# Fitting an antibody to a greasy, acidic site on TolC

How do you cover an oily protein surface that has acidic side chains mixed into it? Nonpolar groups favor being hidden from water, but burying a carboxylate is costly unless it finds a polar partner. An antibody Fv faces this problem on the outer membrane protein TolC from Leptospira ryugenii, of which this sequence may be a single domain.

Target: MKIDEALQIMQSSLDSLKESEVIKVSIKVTPELVLLGKGSPFDSLGFVTLMTEMEDRMSRLTGQDIFFNIMEVSNFNIDNPFLSAQAFGEYMISLV

Starting design: VH: EVQLQESGPSLVKPSQTLSLTCSVTGDSVTSRLWSWIRKFPGNKLEYMGYISSSGSTYYHPSLKSRISITRDTSKNQYYLQLNSVTTEDTATYYCARNPAYYWGQGTSVTVSS VL: DIVLTQSPATLSVTPGDSVSLSCRASQSAVGYYHWYQQKSHESPRLLIKYVINRISGIPSRFSGSGSGTDFTLSINSVETEDFGMYFCQQAYYPPYTFGGGTKLEIK

Co-folded model of the target and the binder:
Amino acid sequence: MKIDEALQIMQSSLDSLKESEVIKVSIKVTPELVLLGKGSPFDSLGFVTLMTEMEDRMSRLTGQDIFFNIMEVSNFNIDNPFLSAQAFGEYMISLV
Amino acid sequence: EVQLQESGPSLVKPSQTLSLTCSVTGDSVTSRLWSWIRKFPGNKLEYMGYISSSGSTYYHPSLKSRISITRDTSKNQYYLQLNSVTTEDTATYYCARNPAYYWGQGTSVTVSS
Amino acid sequence: DIVLTQSPATLSVTPGDSVSLSCRASQSAVGYYHWYQQKSHESPRLLIKYVINRISGIPSRFSGSGSGTDFTLSINSVETEDFGMYFCQQAYYPPYTFGGGTKLEIK
């Protein structure tokens, strides 16, 4: 899996969240998009629904049980949480 | 299918070390987060810690000075070691793959003189 | 630590009743709330992940809801197989913590 493929999985997941009205606006995935932390457009339900949607897509793609743990993301600090799409995409690549 | 099975002593004396083994089939102990969770008398659950795919560990702060979680990749097993046990460590111990979709059957451990 | 408070401690019902089990967090765990069922002499079974997401194979009578720090597990038309303990968990901020449990028992 390459970073562009990981970001496309994120984009497809966000498009689905918009269609189901879990999020109110269309969001374009860029490497700088903040998924969690200051500047994030997501509330708590939006964020965890995105995680679930991406888990499901990756599980179908790989034939494996994919579950995310944000504590495994490189340089993630739970006491000052910040999670970019780039950093999370790199984490997704490491799971396959 | 993924299966986990705990093994070890059912009785340990105070001040001794509790050592438990989790045997894993259907997955590699290097592929996910592998956890220990215990259930006290009275139905209280405590997440004790995990070992990650990279071998990094996380421990509950109240246990940090006495707990060790390790693994043996050649046997596909991971281990709990809890030093200096007291009667307050009496519990049913579970191994689990994180997130805890897969749990072992649990093993009952009594700490008593 | 994020403390999870479950209520009621015991819920006595007749099969066919609909019930709600409450879990309240001392601070936000960013939607990382899970619900488990544990029957006598069995290991816990994950029912609901991330507040609302029912696990494959779990009957549709189970549903999750909530926001902020207040979360609910609902069981529509309780069946005899549903009696046992129910635990909520937060899995966001270490140490990961469980609620004290709600015992669902026959009236």
């Amino acid at each position: 899996m390459k970073i562009d493929e990981a970001l496309q999985i994120m984009q497809s997941s966000l498009d689905s969240l918009k269609e189901s009205e879990v999020i109110k606006v269309s969001i374009k995935v860029t490497p700088e998009l903040v998924l969690l932390g200051k500047g994030s457009p997501f509330d708590s339900l939006g964020f965890v629904t995105l995680m679930t949607e991406m888990e499901d897509r990756m599980s179908r793609l790989t034939g494996q049980d994919i579950f995310f743990n944000i504590m495994e993301v490189s340089n993630f600090n739970i006491d000052n949480p910040f999670l970019s799409a780039q950093a999370f995409g790199e984490y997704m690549i490491s799971l396959v | 299918e993924v299966q986990l099975q705990e093994s070890g002593p059912s009785l340990v004396k105070p001040s001794q070390t509790l050592s438990l083994t989790c045997s894993v089939t259907g997955d590699s102990v290097t592929s996910r987060l592998w956890s220990w969770i215990r259930k006290f008398p009275g139905n209280k659950l405590e997440y004790m810690g995990y070992i990650s795919s990279s071998g990094s560990t996380y421990y509950h702060p109240s246990l940090k000075s006495r707990i060790s979680i390790t693994r043996d990749t050649s046997k596909n097993q991971y281990y709990l070691q809890l030093n200096s046990v007291t009667t307050e460590d009496t519990a049913t111990y579970y191994c689990a793959r994180n997130p805890a979709y897969y749990w072992g059957q649990g093993t009952s451990v009594t700490v008593s003189s | 630590d994020i403390v999870l408070t479950q209520s009621p401690a015991t819920l006595s019902v007749t099969p066919g009743d609909s019930v709600s089990l409450s879990c309240r967090a001392s601070q936000s765990a960013v939607g990382y709330y899970h619900w488990y069922q544990q029957k006598s002499h069995e290991s816990p079974r994950l029912l609901i992940k991330y507040v609302i997401n029912r696990i494959s194979g779990i009957p549709s009578r189970f549903s999750g809801s909530g926001s902020g720090t207040d979360f609910t597990l609902s069981i529509n038309s309780v069946e005899t197989e549903d009696f046992g303990m129910y635990f909520c968990q937060q899995a966001y901020y270490p140490p990961y913590t469980f609620g004290g449990g709600t015992k669902l028992e026959i009236k």

Structures and binding outcomes here all come from a prediction model, and none is measured. Residues are numbered sequentially along each chain, without a standard antibody scheme. Each trial is compared with the reference, the best design up to that point.

## 1. Heavy-chain 50 and 53

Problem: What happens on changing heavy-chain tyrosine 50 to isoleucine and serine 53 to arginine, both in CDR-H2?

Solution: Computed binding is essentially unchanged, so the reference stays. Heavy-chain position 50 loses its faint touch on target Met71, which heavy-chain Tyr58 now meets. The arginine lies against target Glu72, which the serine only grazed. These small shifts may cancel.

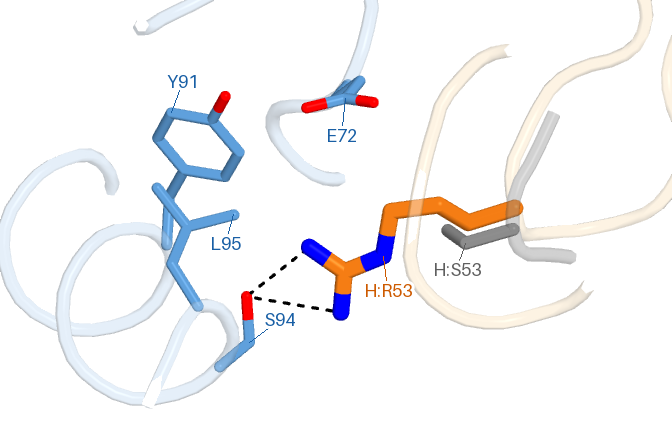
Heavy-chain serine 53 to arginine near target Glu72 and Tyr91, with the old binder laid onto the new pose, the old side chain gray, the new one orange and target residues blue. Here and below, any dashes link polar atoms that lie close in one sampled model; some don't hold up in repeat predictions, and the text doesn't count them.

## 2. Heavy-chain 101 and light-chain 92

Problem: How does the complex respond to heavy-chain tyrosine 101 to leucine (CDR-H3) with light-chain tyrosine 92 to arginine (CDR-L3)?

Solution: The pair is predicted to destabilize it severely, leaving no reliable placement. Heavy-chain Tyr101 rested against target Phe67, and light-chain Tyr92 against target Ile70 and Ile78. A charge probably suits those isoleucines poorly, though either edit could be responsible.

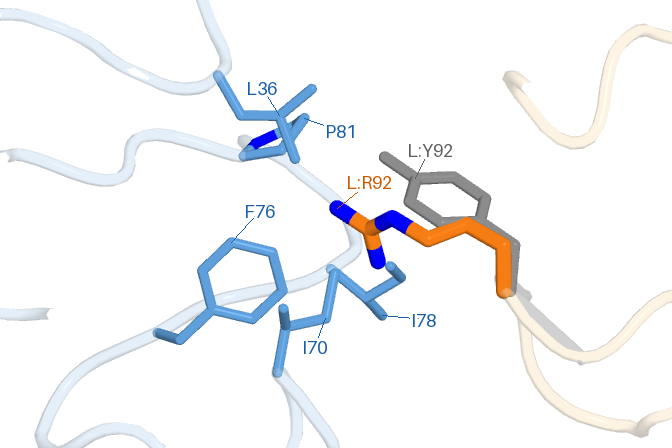
Light-chain tyrosine 92 to arginine, laid onto the earlier pose near target Ile70 and Ile78.

## 3. Light-chain 28, 49 and 92

Problem: What about light-chain serine 28 to arginine (CDR-L1), lysine 49 to aspartate (framework) and tyrosine 92 to leucine?

Solution: The predicted loss is large, and the binder's position becomes uncertain. Light-chain Ser28 only brushed target Ser44, but light-chain Lys49 formed a salt bridge with target Glu55, which aspartate would be expected to repel. The ring against the target isoleucines also goes, so blame cannot be assigned.

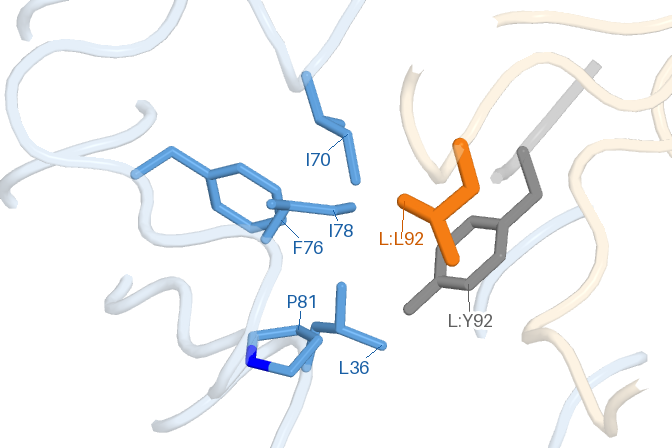
Light-chain tyrosine 92 to leucine near target Leu36, Ile70 and Ile78.

## 4. Light-chain 92

Problem: What does light-chain tyrosine 92 to leucine do alone?

Solution: Computed binding goes down, again without a trustworthy pose. Leucine is nonpolar, but it may lack the reach and flat face needed to span target Ile70 and Ile78. The starting design remains the reference.

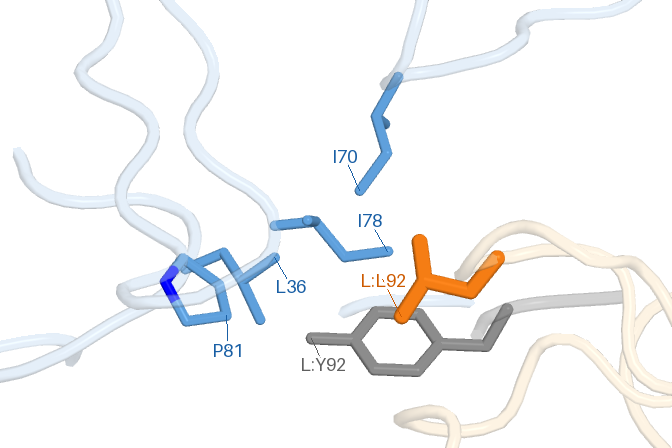
Light-chain tyrosine 92 to leucine beside target Ile70, Ile78 and Pro81.

## 5. Light-chain 32

Problem: What follows from light-chain tyrosine 32 to phenylalanine in CDR-L1?

Solution: This edit is predicted to stabilize the complex and enters the reference. The ring keeps its contacts with target Phe47 and Val48 and adds Met51 and Ile70. Without a hydroxyl to satisfy, it can probably settle more fully among these nonpolar side chains.

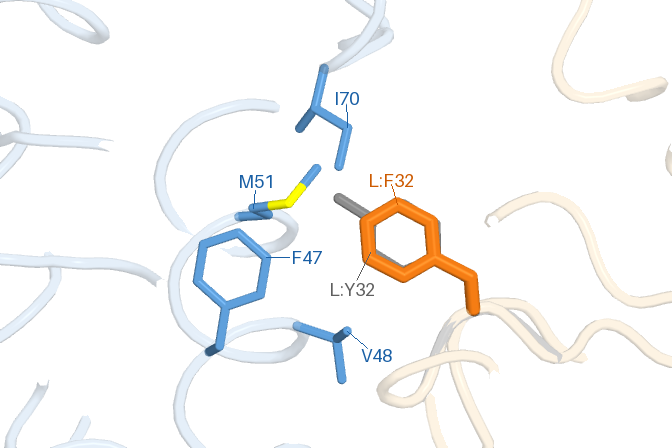
Light-chain tyrosine 32 to phenylalanine among target Phe47, Val48, Met51 and Ile70.

## 6. Light-chain 31

Problem: And next door, light-chain glycine 31 to leucine?

Solution: The result is a predicted loss. Glycine scarcely reached target Ser44 and Val48, while leucine presses against both and Leu45. The added contact does not explain the outcome; perhaps the loop needs glycine's small size or flexibility.

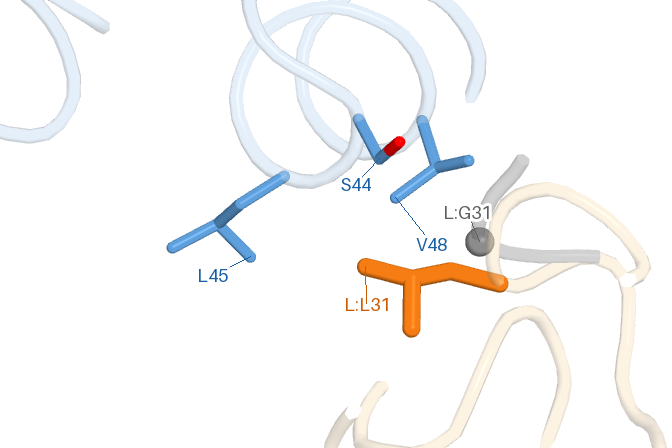
Light-chain glycine 31 to leucine beside target Ser44, Leu45 and Val48.

## 7. Heavy-chain 99 and light-chain 50

Problem: How do heavy-chain proline 99 to arginine (CDR-H3) and light-chain tyrosine 50 to tryptophan (CDR-L2) fare together?

Solution: Computed binding drops sharply, and no dependable arrangement emerges. The proline sat against target Phe67 and the tyrosine against target Val48. Both replacements are bulkier, so either might crowd the interface.

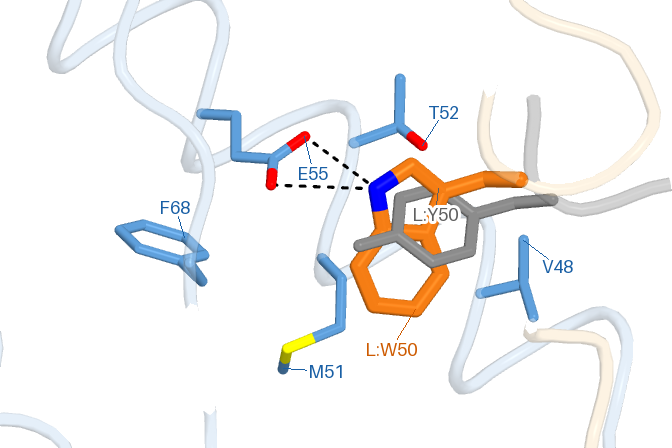
Light-chain tyrosine 50 to tryptophan near target Val48, Met51 and Glu55.

## 8. Heavy-chain 56 and 98

Problem: What comes of heavy-chain serine 56 to asparagine (CDR-H2) with asparagine 98 to glutamate (CDR-H3)?

Solution: They give a predicted gain, and both join the reference. Heavy-chain Asn56 just reaches target Glu72, where serine had no lasting contact. Heavy-chain position 98 skims target Phe67 before and after. Such faint contacts leave the gain unexplained.

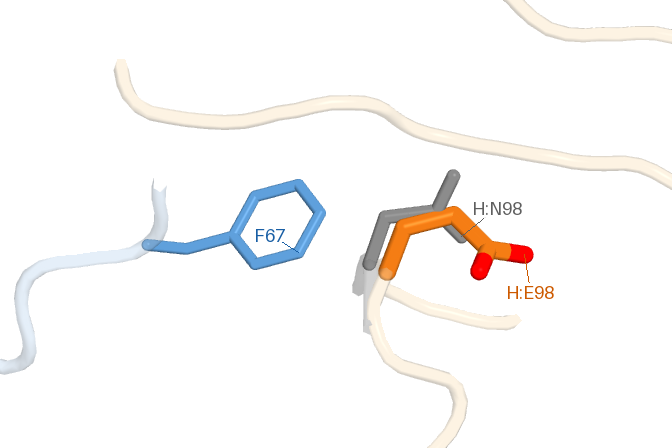
Heavy-chain asparagine 98 to glutamate near target Phe67.

## 9. Heavy-chain 54 and 97, light-chain 93

Problem: What is the effect of heavy-chain serine 54 to glutamine (CDR-H2), heavy-chain arginine 97 to tyrosine (CDR-H3) and light-chain tyrosine 93 to alanine (CDR-L3)?

Solution: Computed binding holds about level, and the reference stands. Heavy-chain position 97 gives up its salt bridge to target Asp65, and heavy-chain position 54 shifts a light touch from target Glu72 to Ser94. Light-chain Ala93 keeps target Ile78 but loses the hydrogen bond to Asp79. New contacts may compensate, including a hydrogen bond from heavy-chain Tyr50 to target Glu72.

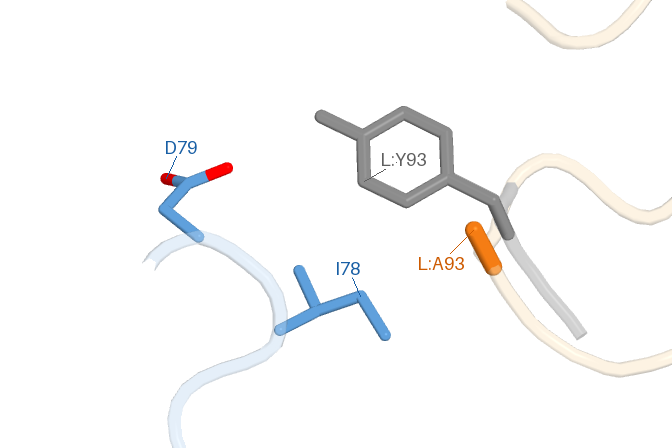
Light-chain tyrosine 93 to alanine beside target Ile78 and Asp79.

## 10. Heavy-chain 101, light-chain 92 and 94

Problem: What about heavy-chain tyrosine 101 to lysine, with light-chain tyrosine 92 to phenylalanine and proline 94 to leucine in CDR-L3?

Solution: Computed binding goes up, and all three edits are carried forward. Heavy-chain Tyr101 had no persistent contact in the reference, whereas lysine lies along target Phe67 and forms a salt bridge with Asp65, replacing the one from heavy-chain Arg97. Light-chain Phe92 extends its nonpolar contacts from target Ile70 and Ile78 to Leu36 and Pro81. Light-chain position 94 stays marginal, near target Met71.

Heavy-chain Arg32 also gains a salt bridge to target Glu72 and a hydrogen bond to the target's Phe67 backbone. Charge pairing and nonpolar burial may both contribute, but no edit can take the credit alone.

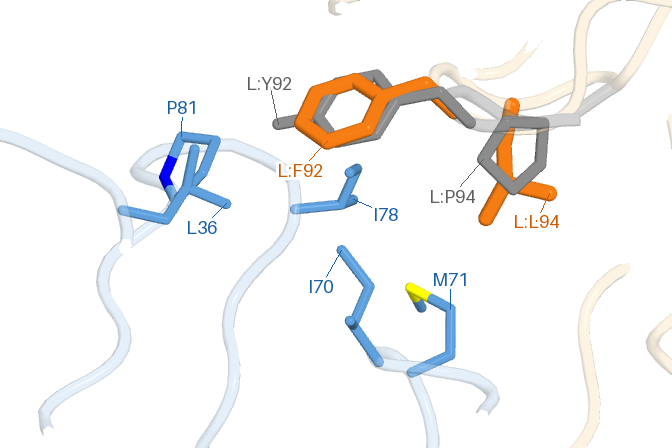
Light-chain tyrosine 92 to phenylalanine and proline 94 to leucine near target Leu36, Ile70, Met71 and Ile78.

## 11. Heavy-chain 99

Problem: How does heavy-chain proline 99 to lysine turn out?

Solution: It brings a large predicted loss. Proline nestled against target Phe67, Phe68 and Asn69. Lysine keeps Phe67 and Asn69 and hydrogen-bonds to the Phe68 backbone, but heavy-chain Arg32 loses its links to target Glu72 and Phe67. Proline's compact, rigid ring may maintain the geometry those links need.

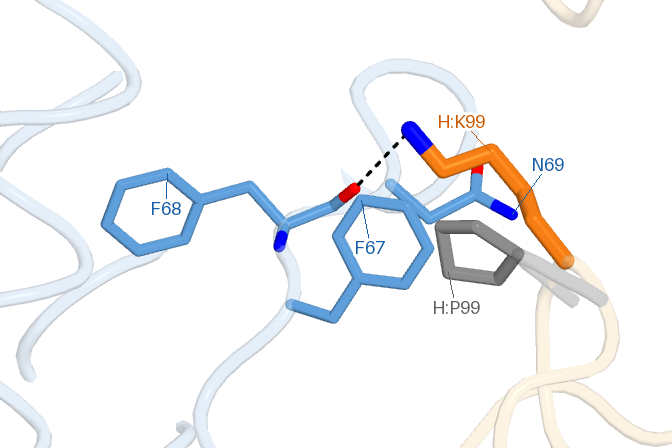
Heavy-chain proline 99 to lysine beside target Phe67, Phe68 and Asn69.

## 12. Heavy-chain 50, light-chain 50 and 92

Problem: What results from heavy-chain tyrosine 50 to arginine, light-chain tyrosine 50 to glycine and light-chain phenylalanine 92 to arginine?

Solution: The set is predicted to destabilize the complex greatly, and the model cannot place the binder with confidence. Heavy-chain Tyr50 hardly met target Met71. Light-chain Tyr50, however, covered target Val48, Met51 and Phe67, and light-chain Phe92 covered the patch around target Ile78. Removing both rings, with a charge replacing one, is a plausible cause.

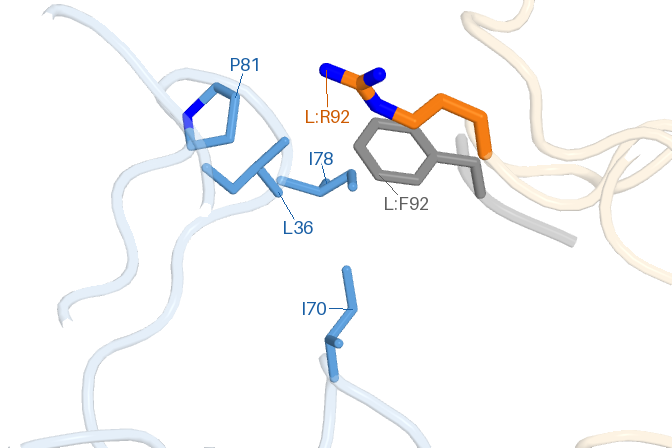
Light-chain phenylalanine 92 to arginine near target Leu36, Ile70, Ile78 and Pro81.

## 13. Light-chain 30

Problem: What does light-chain valine 30 to tyrosine do in CDR-L1?

Solution: Computed binding falls. Valine fitted against target Ser44, while tyrosine only grazes Ser44 and Val48. The larger ring apparently finds no snug seat here.

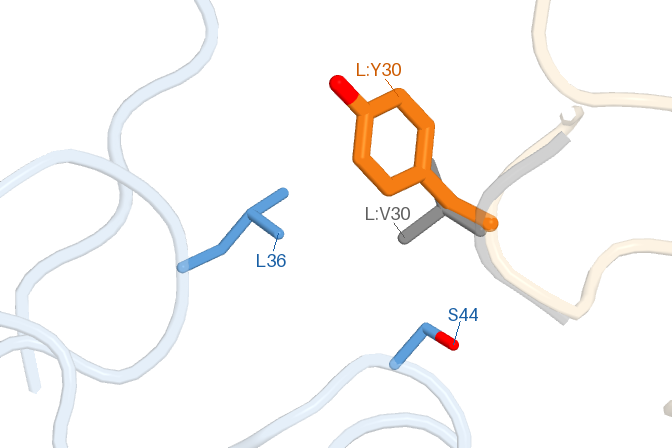
Light-chain valine 30 to tyrosine near target Leu36 and Ser44.

## 14. Light-chain 53

Problem: How about light-chain asparagine 53 to serine in CDR-L2?

Solution: A predicted gain makes this the new reference. Serine keeps asparagine's contact with target Thr52 and adds a hydrogen bond to it, although heavy-chain Leu33 loses a backbone hydrogen bond to target Glu72. The shorter side chain probably puts its hydroxyl at a suitable distance from the threonine.

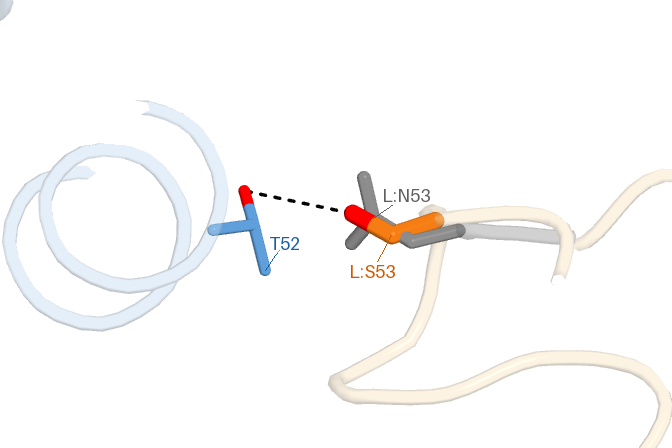
Light-chain asparagine 53 to serine beside target Thr52.

## 15. Light-chain 33

Problem: What happens with light-chain tyrosine 33 to leucine in CDR-L1?

Solution: Computed binding is about the same, and the edit is not kept. Neither side chain makes sustained contact with the target, which fits the neutral result.

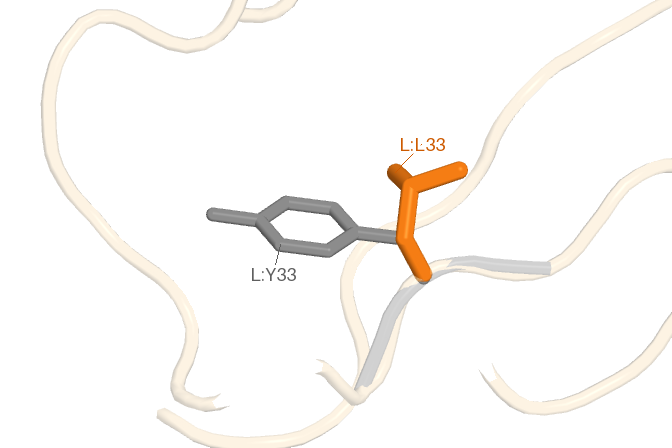
Light-chain tyrosine 33 to leucine, with no target residue close enough to be drawn.

## 16. Heavy-chain 32, light-chain 49 and 94

Problem: What follows heavy-chain arginine 32 to glycine (CDR-H1), with light-chain lysine 49 to glutamate and leucine 94 to isoleucine?

Solution: Computed binding plunges, and the pose is unresolved. The edits remove the salt-bridge partners of target Glu72 (heavy-chain Arg32) and Glu55 (light-chain Lys49), both of which also contacted target Phe67. These seem likelier causes than light-chain position 94, which only brushed target Met71, but the effects are not separated.

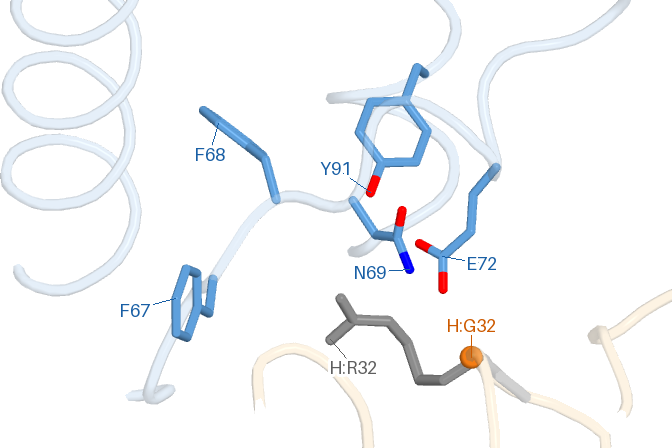
Heavy-chain arginine 32 to glycine, laid onto the earlier pose near target Phe67 and Glu72.

## 17. Heavy-chain 99

Problem: What about heavy-chain proline 99 to leucine?

Solution: This edit is predicted to destabilize the complex. Proline's fit against target Phe67, Phe68 and Asn69 dwindles to a slight touch on Phe67. Heavy-chain Arg32 again leaves target Glu72, turning toward Gln64 and Leu95. Since charged and nonpolar replacements both disappoint, proline's shape is probably what matters.

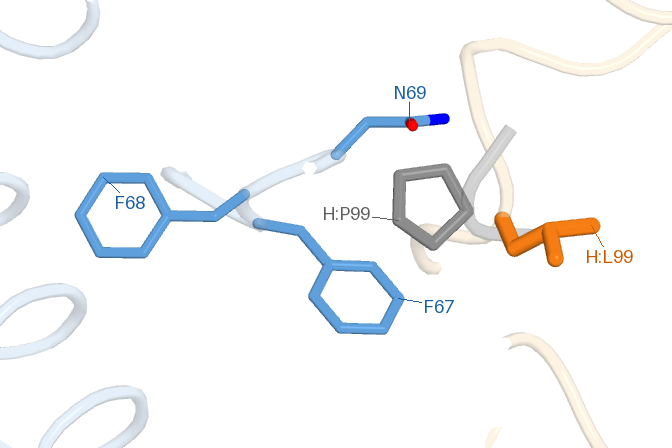
Heavy-chain proline 99 to leucine beside target Phe67, Phe68 and Asn69.

## What this target wants

The best design is the reference from trial 14, with a confidently modelled interface and a large predicted gain over the start. It carries heavy-chain Asn56, Glu98 and Lys101, and light-chain Phe32, Ser53, Phe92 and Leu94.

Final design: VH: EVQLQESGPSLVKPSQTLSLTCSVTGDSVTSRLWSWIRKFPGNKLEYMGYISSSGNTYYHPSLKSRISITRDTSKNQYYLQLNSVTTEDTATYYCAREPAKYWGQGTSVTVSS VL: DIVLTQSPATLSVTPGDSVSLSCRASQSAVGFYHWYQQKSHESPRLLIKYVISRISGIPSRFSGSGSGTDFTLSINSVETEDFGMYFCQQAFYLPYTFGGGTKLEIK

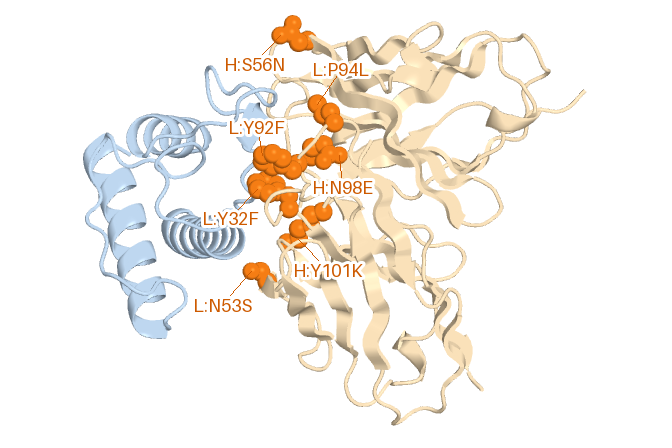
The final complex, with the target pale blue, the binder pale orange and side chains that differ from the start as orange spheres.

The predictions favor aromatic rings over the target's nonpolar surface: light-chain Phe32 at target Phe47, Val48, Met51 and Ile70, light-chain Phe92 at target Leu36, Ile70, Ile78 and Pro81, and light-chain Tyr50 at target Val48, Met51 and Phe67.

They also favor positive partners for the target's acids: heavy-chain Arg32 for Glu72, light-chain Lys49 for Glu55, and heavy-chain Lys101 for Asp65, which heavy-chain Tyr102 also hydrogen-bonds. Support for these charges and for light-chain position 50 comes from contacts and combined edits, so it is less direct. Compact residues suit the remaining spots, with heavy-chain Pro99 against target Phe67 to Asn69 and light-chain Ser53 bonded to target Thr52.

The predictions argue against replacing heavy-chain Pro99, adding bulk at light-chain 30 or 31, and dropping the ring at light-chain 92. More tentatively, they disfavor an acid at light-chain 49, facing target Glu55.